Antibody substitutions at the surface of a bacterial HMA domain

The target was a bacterial protein containing an HMA (heavy-metal-associated) domain. The site comprised one face of a helix and the neighbouring strand, with an exposed leucine close to several acidic side chains.

Target sequence: MFNFSKSKKQNEDLKTVTLKLSGLHCTSCATNIDLTLEDTPGISSSDTNYQKSEAKITFDPVKTDLDSIRKIITDLGYQSE

Starting antibody Fv: VH: QVQLVESGGGLVQPGGSLRLSCAASGLTVGDHNMNWVRQAPGKGLEWVSVITTDGTINYADSVKGRFTISRHNSKNTLYLEMNSLRPEDTAVYYCARALLSRTLLLHVWGQGTTVTVSS VL: DIQLTQSPSSLSASVGDRVTITCQASQDIGDNLNWYQQKPGKAPKLLIYDASNLRTGVPSRFSASGSGTDFTFTISSLQPEDIATYYCQHSYYGGSPSATFGGGTKVEIK

Computed backbone of the complex, before any changes:
């Protein structure tokens, strides 16, 4: 018998991290990070705050990990702690 | 993968009502800024409505008072309730997701559902 | 109310041509203008944000510039896959958020 409750589980295993950033020069840099991460499989959301130089990222740890996320940020020309 | 799938379009008479749905996968609609955009046959894009993560709602003047945007977080679905429909409401209706920090920068779109308002 | 006027409404060009589309805002909007591509039968796709920034993965033949009221979108060398309608779009992020699209520019080959 097919279990109709499976759709509820897809959000229960998400992780949220906040990364400190450097190398951001304008609000468009924050948008660039968010657009690129949200185009990446496994990323549910990215909320980069230019003023605080922080990114709050929610992701599925089965599909991606923090090291992969940091690499995307580095490849865009920014740094993360 | 994030996907948005609209449904509920169809043929309806003027003055009628219709409810569109946008089912999301790979995200929770309550955690995202969600929009409706429509496109009449052979015409350009027209923004219709937004609901933000903090519950702020707005509508285009052309639909204000007739359309209601809402979401149901446990069903992971965005809705557009359309009342007092007119022939000029005939369009493909898209749902679209914006960035958290940019409530109207629409980077994820569904494929649309068609609404036809005709006798 | 912000109005966006795109020019031209349509154009036809050869493969390899430079294509230029303009968008004029009814008042100063800074760099708060985005560009979308819509291929026939498909949903729109965001290409350019904040007047001039290419979304990651967008081919470098696409570019845009401008601020204030006058904005330009350019395809440096038109390709067959660039057949689409292009829209400028402004977002108002105040207490009553809203968006406005330009009328669109249909780009065809030949």
């Amino acid at each position: 018998m097919f279990n109709f409750s499976k759709s509820k589980k897809q959000n229960e295993d998400l992780k949220t991290v906040t990364l400190k950033l450097s190398g951001l020069h304008c609000t468009s840099c924050a948008t660039n990070i968010d657009l690129t991460l949200e185009d990446t499989p496994g990323i549910s959301s990215s909320d980069t705050n230019y003023q605080k130089s922080e990114a709050k990222i929610t992701f599925d740890p089965v599909k991606t990990d923090l090291d992969s996320i940091r690499k995307i940020i580095t490849d865009l020309g920014y740094q993360s702690e | 993968q994030v996907q948005l799938v609209e449904s509920g379009g169809g043929l309806v008479q003027p003055g009628g009502s219709l409810r569109l749905s946008c089912a999301a996968s790979g995200l929770t609609v309550g955690d995202h800024n969600m929009n409706w955009v429509r496109q009449a046959p052979g015409k350009g894009l027209e923004w219709v409505s937004v609901i933000t993560t903090d519950g702020t709602i707005n509508y285009a003047d052309s639909v204000k008072g007739r359309f209601t945007i809402s979401r149901h977080n446990s069903k992971n679905t965005l809705y557009l309730e359309m009342n007092s429909l007119r022939p000029e409401d005939t369009a493909v209706y898209y749902c679209a997701r914006a960035l958290l920090s940019r409530t109207l920068l629409l980077h994820v779109w569904g494929q649309g559902t068609t609404v036809t308002v005709s006798s | 109310d912000i109005q966006l006027t795109q020019s031209p409404s349509s154009l036809s060009a050869s493969v390899g041509d430079r294509v230029t589309i303009t968008c004029q805002a009814s008042q100063d909007i800074g760099d708060n203008l985005n560009w979308y591509q819509q291929k026939p039968g498909k949903a729109p796709k965001l290409l350019i944000y904040d007047a001039s920034n290419l979304r990651t993965g967008v081919p470098s033949r696409f570019s845009a510039s401008g601020s204030g009221t006058d904005f330009t979108f350019t395809i440096s060398s038109l390709q067959p896959e660039d057949i689409a309608t292009y829209y400028c779009q402004h977002s108002y992020y105040g207490g009553s958020p809203s968006a406005t699209f330009g009328g669109g520019t249909k780009v065809e080959i030949k």

Antibody residues are labelled heavy or light and numbered sequentially along each chain. All structures were models, and every effect on binding was calculated rather than measured.

At the start, heavy CDR-H3 and the region around light CDR-L2 surrounded target Leu35. Beside it, heavy Arg97 and light Arg55 formed salt bridges with target Glu38 and Asp39, respectively.

1. The first mutant combined heavy p.Leu99Phe, p.Ser101Tyr and p.Leu105Phe with light p.Thr56Asp. Heavy Leu99 had rested on target Asp34 and Leu35, and heavy Leu105 on Leu35. Heavy Ser101 had grazed the target, and light Thr56 had hydrogen-bonded to target Thr36. Computed binding went down sharply. No reliable complex emerged, perhaps because the aromatic rings crowded CDR-H3.

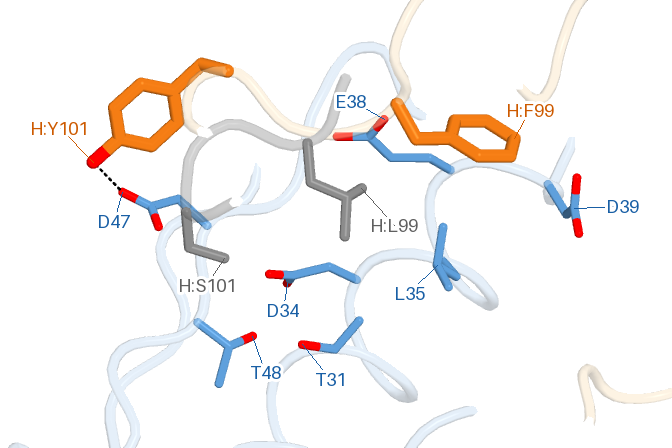
Heavy p.Leu99Phe and p.Ser101Tyr near target Asp34, Leu35 and Asp47, with old side chains gray, new ones orange and target residues blue. The close-ups each come from a single predicted structure, whose polar contacts are dashed; the discussion ignores those that don't recur across predictions.

2. Heavy p.Gly26Glu, p.Leu99Tyr and p.His107Leu came with light p.Thr56Ser. Besides the heavy Leu99 and light Thr56 contacts, this involved heavy Gly26, which brushed target Ser44, and heavy His107, which lay against target Leu35 and hydrogen-bonded to Glu38. The mutant badly underperformed in silico. Its placement was uncertain, though leucine could not have supplied the histidine's hydrogen bond.

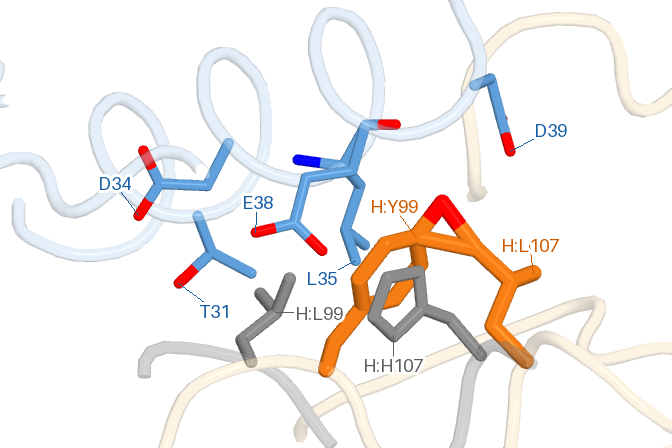
Heavy p.Leu99Tyr and p.His107Leu beside target Asp34, Leu35 and Glu38.

3. The heavy chain received p.Leu27Val, p.Leu100Asn and p.Arg102Glu. Leu27 had skimmed target Ser44, Leu100 had leaned on target Asp47, and Arg102 had hydrogen-bonded to target Thr31. Predicted binding was improved, and this became the working design. Heavy Asn100 stayed against target Asp47 and added a hydrogen bond to Asp34, while heavy Glu102 bonded to target Asn49. The backbones of heavy Gly26 and Val27 reached target Asn11, heavy Val2 met target Ser44, and heavy Leu99 extended to target Thr31. An amide plausibly suited the carboxylates better than leucine had, but no substitution was tested alone.

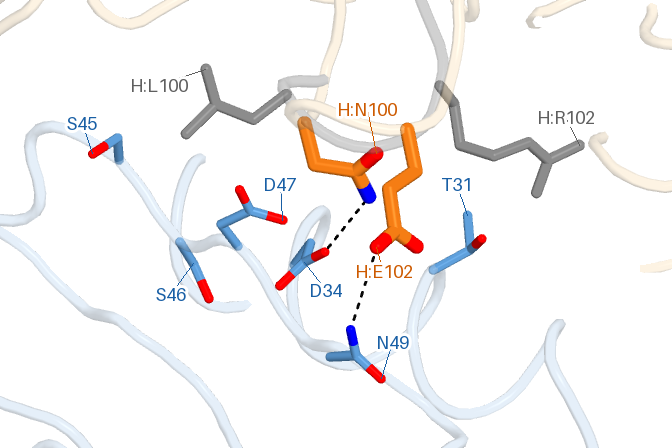
Heavy p.Leu100Asn and p.Arg102Glu with target Thr31, Asp34, Asp47 and Asn49.

4. Heavy p.Glu102Ser and p.Leu105Ile were joined by light p.Tyr49Leu and p.Arg55Leu. Heavy Glu102 had bonded to target Asn49, with heavy Leu105 just reaching Thr31. Light Tyr49, a framework residue, had covered target Ser28, Thr31, Asn32 and Leu35, and light Arg55 had touched Leu35 while pairing with Asp39. This mutant was expected to be a much weaker binder. It found no dependable orientation, possibly from losing a broad ring and a positive charge together.

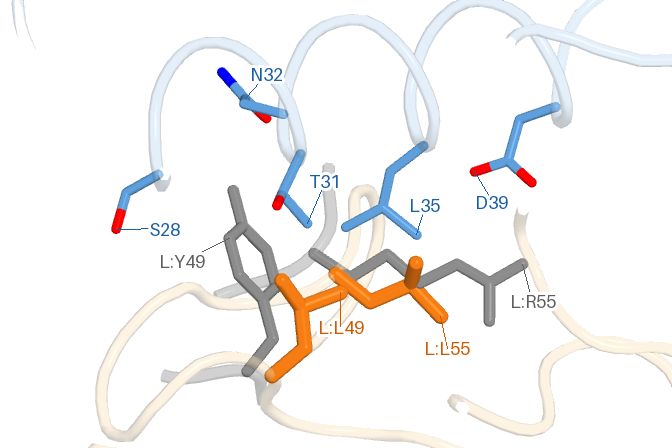
Light p.Tyr49Leu and p.Arg55Leu near target Ser28, Asn32, Leu35 and Asp39.

5. Heavy p.Leu99Asn accompanied light p.Tyr49Val and p.Thr56Asn. The leucine and tyrosine had both contacted target Thr31 and Leu35, and the threonine had bonded to target Thr36. The set was predicted to impair binding severely. The model could not settle on a binding mode; thinner nonpolar cover over target Leu35 was one possible cause.

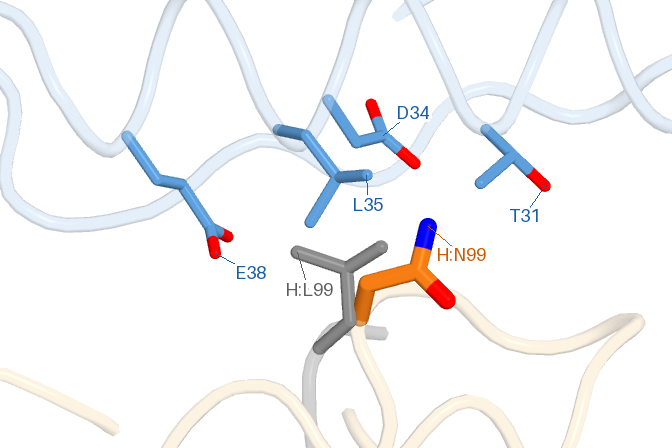
Heavy p.Leu99Asn beside target Thr31, Asp34 and Leu35.

6. Heavy p.Val27Leu, p.Asn100Leu and p.Glu102Arg restored the starting residues in place of those bonded to target Asn11, Asp34 and Asn49. They came with heavy p.His107Gly, whose histidine had touched target Leu35 and bonded to Glu38 and Asp39. Computed binding fell steeply. Heavy Arg102 returned to target Thr31 and heavy His32 engaged target Ser44 and Ser45, but heavy Leu100 and Gly107 made no lasting contact. Undoing the earlier gains and removing the histidine probably both contributed.

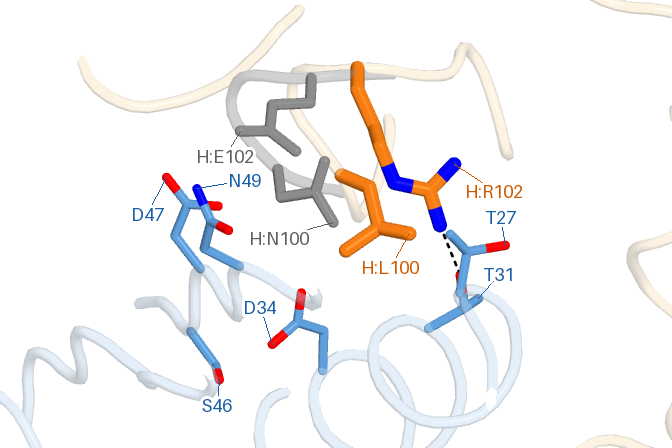
Heavy p.Asn100Leu and p.Glu102Arg with target Thr31, Asp34, Asp47 and Asn49.

7. Heavy p.Gly26Ser and p.His32Phe were combined with light p.Arg55Leu. The glycine backbone had bonded to target Asn11 and Ser44, the histidine had grazed Ser45, and the arginine had paired with Asp39. Predicted binding was greatly reduced. Heavy Phe32 settled on target Ser45 and light Leu55 still touched Leu35, but the salt bridge was gone. So were the backbone bonds to target Asn11 and the bond from heavy Arg97 to target Ser44. Nonpolar contact apparently did not make up for these losses.

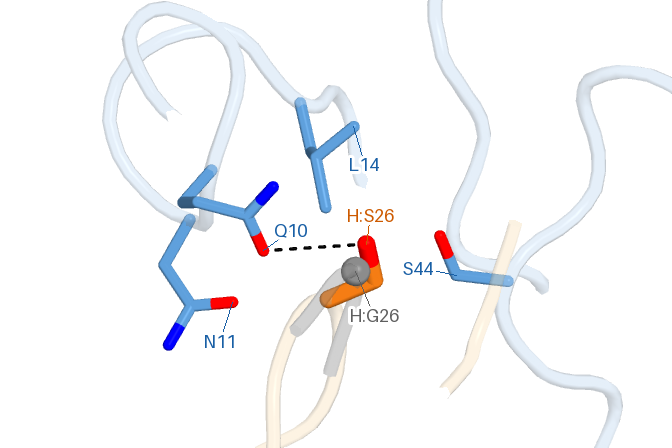
Heavy p.Gly26Ser near target Asn11 and Ser44.

8. Heavy p.Asn100Arg and p.His107Leu replaced hydrogen-bond partners of target Asp34 and of Glu38 and Asp39, respectively. Light p.Ser91Glu and p.Gly94Asp changed CDR-L3 residues with no regular target contact. The mutant underperformed in silico. Heavy Arg100 formed a salt bridge with target Asp34 and a hydrogen bond to Thr31, and the new light residues stayed clear. Heavy Leu107 lay against target Leu35 and Glu38 without hydrogen bonding, a loss that may have helped outweigh the new ion pair.

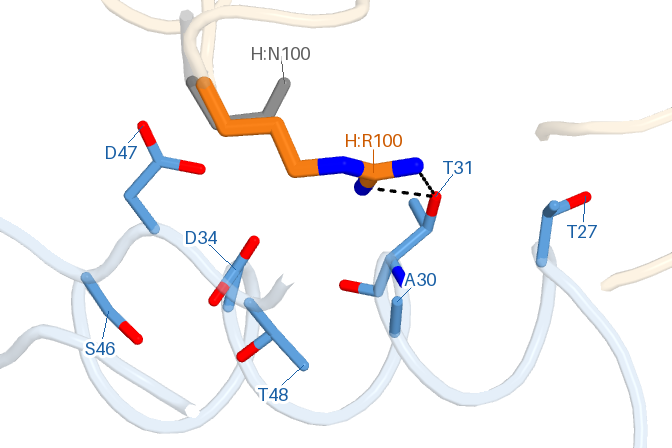
Heavy p.Asn100Arg among target Ala30, Thr31, Asp34 and Asp47.

9. Heavy p.Gly26Ser and p.His107Met were paired with light p.Tyr49Leu, affecting the backbone bonds to target Asn11 and Ser44, the bonds to Glu38 and Asp39, and the ring across the helix. A far weaker binder was expected. Heavy Ser26 only brushed target Asn11, while heavy Met107 and light Leu49 each retained just Leu35. Both aliphatic side chains reached that leucine but seemed unable to serve its polar neighbours.

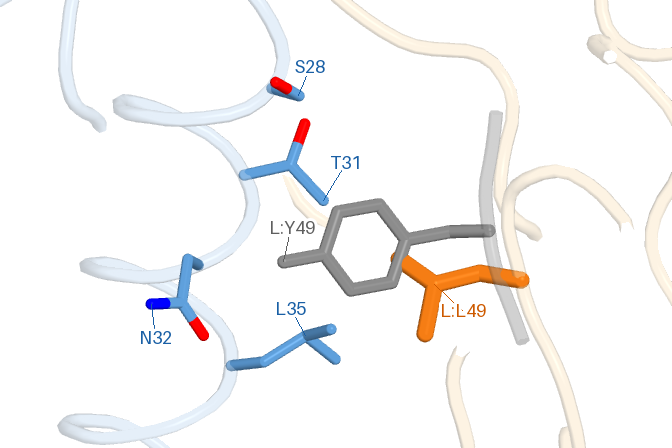
Light p.Tyr49Leu with target Ser28, Thr31, Asn32 and Leu35.

10. This mutant carried heavy p.Val27Gln and p.Leu99Arg with light p.Arg55Asn. The valine backbone had bonded to target Asn11, the leucine had covered Thr31, Asp34 and Leu35, and the arginine had paired with Asp39. Computed binding dropped a long way. Heavy Gln27 bonded to target Ser44, and heavy Arg99 gained a salt bridge to target Asp34 and bonds to Ala30, Thr31 and Thr48. However, heavy Asn100 lost its bond to Asp34, heavy Ser101 lost its backbone bond to target Asp47, and light Asn55 scarcely reached the target. The new arginine may have disturbed its neighbours while leaving Asp39 without a charged partner.

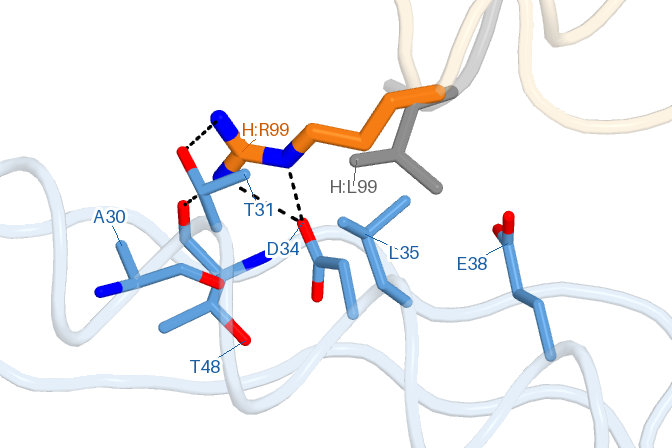
Heavy p.Leu99Arg among target Thr31, Asp34, Leu35 and Thr48.

11. The heavy chain took p.Val27Glu, p.Leu99Phe and p.Ser101Asp. Val27 had bonded to target Asn11, Leu99 had rested on the helix, and Ser101 now held target Asp47 through both backbone and side chain. These substitutions were predicted to impair binding heavily. No trustworthy arrangement was found, although an aspartate facing Asp47 would be expected to repel it.

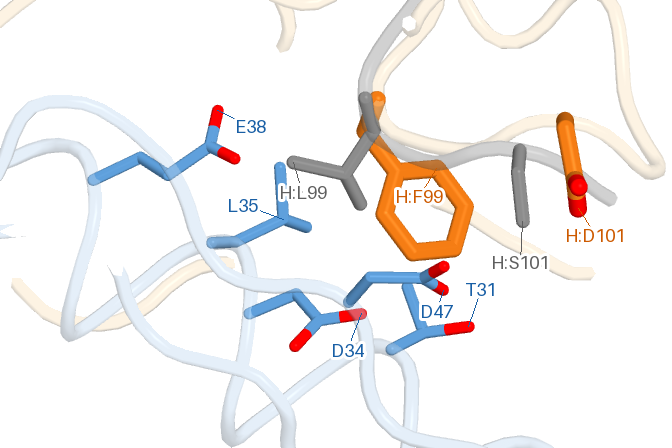
Heavy p.Leu99Phe and p.Ser101Asp near target Asp34, Leu35 and Asp47.

12. Heavy p.His107Arg came with light p.Asn53Phe, p.Ser91Asp and p.Ser96Arg. The histidine had bonded to target Glu38 and Asp39, the asparagine had bonded to target Ser28, and neither serine had kept a target contact. This mutant outperformed the working design in silico and replaced it. Heavy Arg107 remained against target Leu35, formed salt bridges with Glu38 and Asp39, and bonded to the Glu38 backbone. Light Phe53 lay on target Ser28, while light Asp91 and Arg96 stayed off the target. Arginine's long stem and charged tip offered the likeliest explanation, though its effect was not isolated.

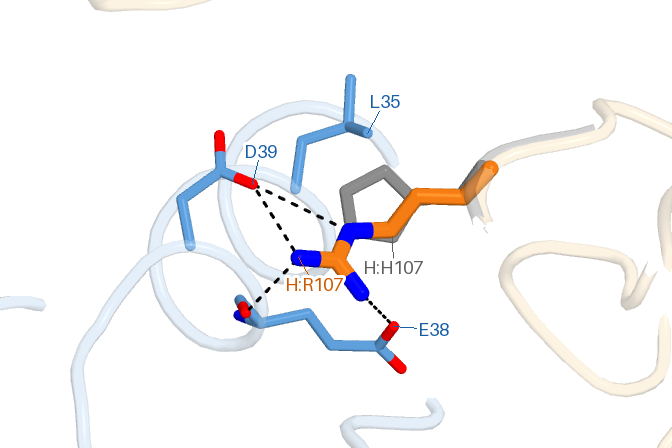
Heavy p.His107Arg with target Leu35, Glu38 and Asp39.

13. Heavy p.Val27Ser and p.Arg107Tyr were combined with light p.Arg55Asn. The valine now only skimmed target Asn11 and Ser44, whereas both arginines paired with target Asp39, and the heavy one also with Glu38. Predicted binding was sharply reduced. Heavy Ser27 remained peripheral, and heavy Tyr107 and light Asn55 touched only target Leu35. The lost salt bridges probably mattered most.

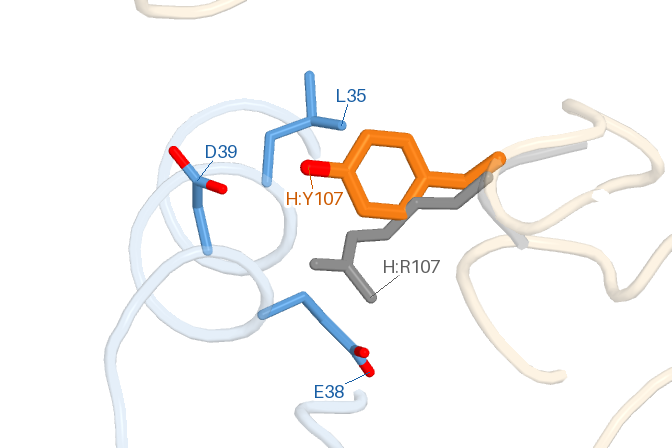
Heavy p.Arg107Tyr beside target Leu35, Glu38 and Asp39.

14. Heavy p.Gly26Asp, p.Val27Asn and p.Arg97Val were made together. Gly26 and Arg97 had both bonded to target Ser44, Arg97 had also paired with target Glu38, and Val27 had made glancing contacts. The mutant was expected to be a much weaker binder. Heavy Asn27 gained a bond to target Asn11, but heavy Asp26 only grazed Ser44 and heavy Val97 made no persistent contact. Removing the arginine likely broke a link spanning the target's helix and strand.

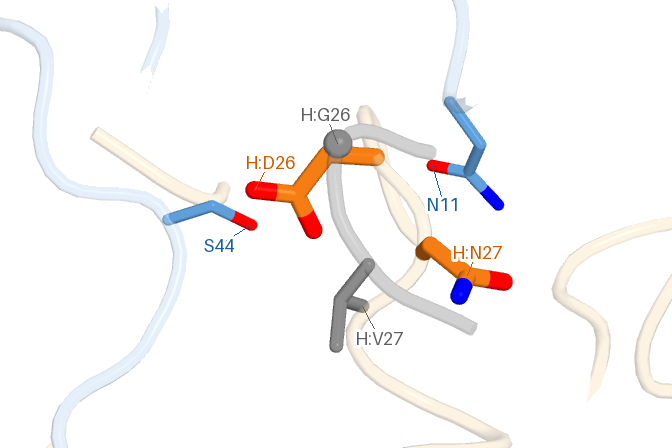
Heavy p.Gly26Asp and p.Val27Asn near target Asn11 and Ser44.

15. Heavy p.Val27Pro accompanied light p.Tyr49Phe, p.Arg55Ile and p.Thr56Ser. The valine and threonine had been marginal contacts, while the tyrosine had spanned the helix and the arginine had paired with target Asp39. Computed binding went down. The antibody shifted, with heavy Pro27 meeting target Asn11 and the heavy chain losing its hold on Ser44. Light Phe49 no longer reached target Asn32, light Ile55 touched only Leu35, and light Ser56 disengaged. The missing salt bridge was again a plausible contributor.

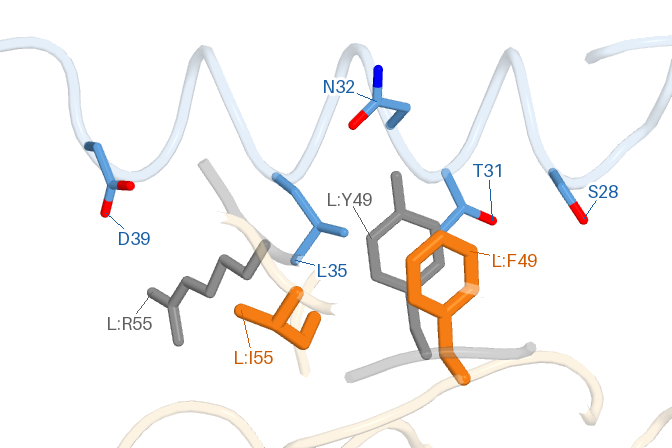
Light p.Tyr49Phe and p.Arg55Ile with target Asn32, Leu35 and Asp39.

Mutant 12 was the best overall and was predicted to bind better than the start, with moderate confidence in its modelled interface. It carried heavy p.Leu27Val, p.Leu100Asn, p.Arg102Glu and p.His107Arg, and light p.Asn53Phe, p.Ser91Asp and p.Ser96Arg.

Final sequence: VH: QVQLVESGGGLVQPGGSLRLSCAASGVTVGDHNMNWVRQAPGKGLEWVSVITTDGTINYADSVKGRFTISRHNSKNTLYLEMNSLRPEDTAVYYCARALNSETLLLRVWGQGTTVTVSS VL: DIQLTQSPSSLSASVGDRVTITCQASQDIGDNLNWYQQKPGKAPKLLIYDASFLRTGVPSRFSASGSGTDFTFTISSLQPEDIATYYCQHDYYGGRPSATFGGGTKVEIK

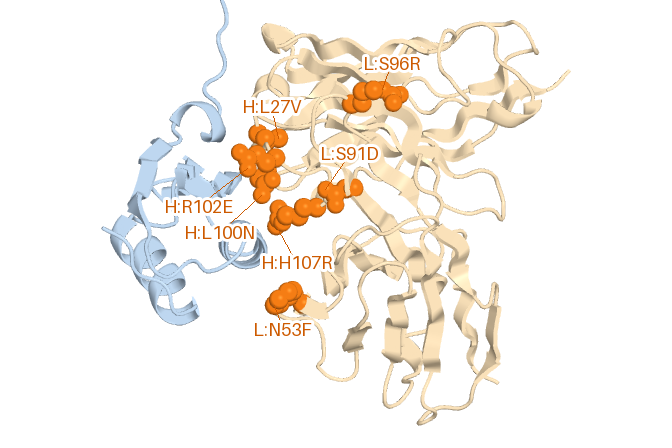
The final complex, with the target pale blue, the antibody pale orange and side chains differing from the start as orange spheres.

The predictions favored nonpolar cover over target Leu35, with positive charge beside it. Heavy Leu99, light Leu46 and the broad ring of light Tyr49 supplied the cover, while arginines at heavy 97, heavy 107 and light 55 met target Glu38 and Asp39. Polar side chains suited the adjoining surface: heavy Asn100 for target Asp34, heavy Ser101 for Asp47 and heavy Glu102 for Asn49. At the edges, heavy Gly26 bonded to target Ser44, and light Asp50 and Phe53 met target Ser28.

The models argued against neutralizing those arginines, shrinking light Tyr49, enlarging heavy Gly26, or making heavy Leu99 aromatic or polar. Because substitutions always came in groups, these preferences were inferences, firmest where different combinations agreed.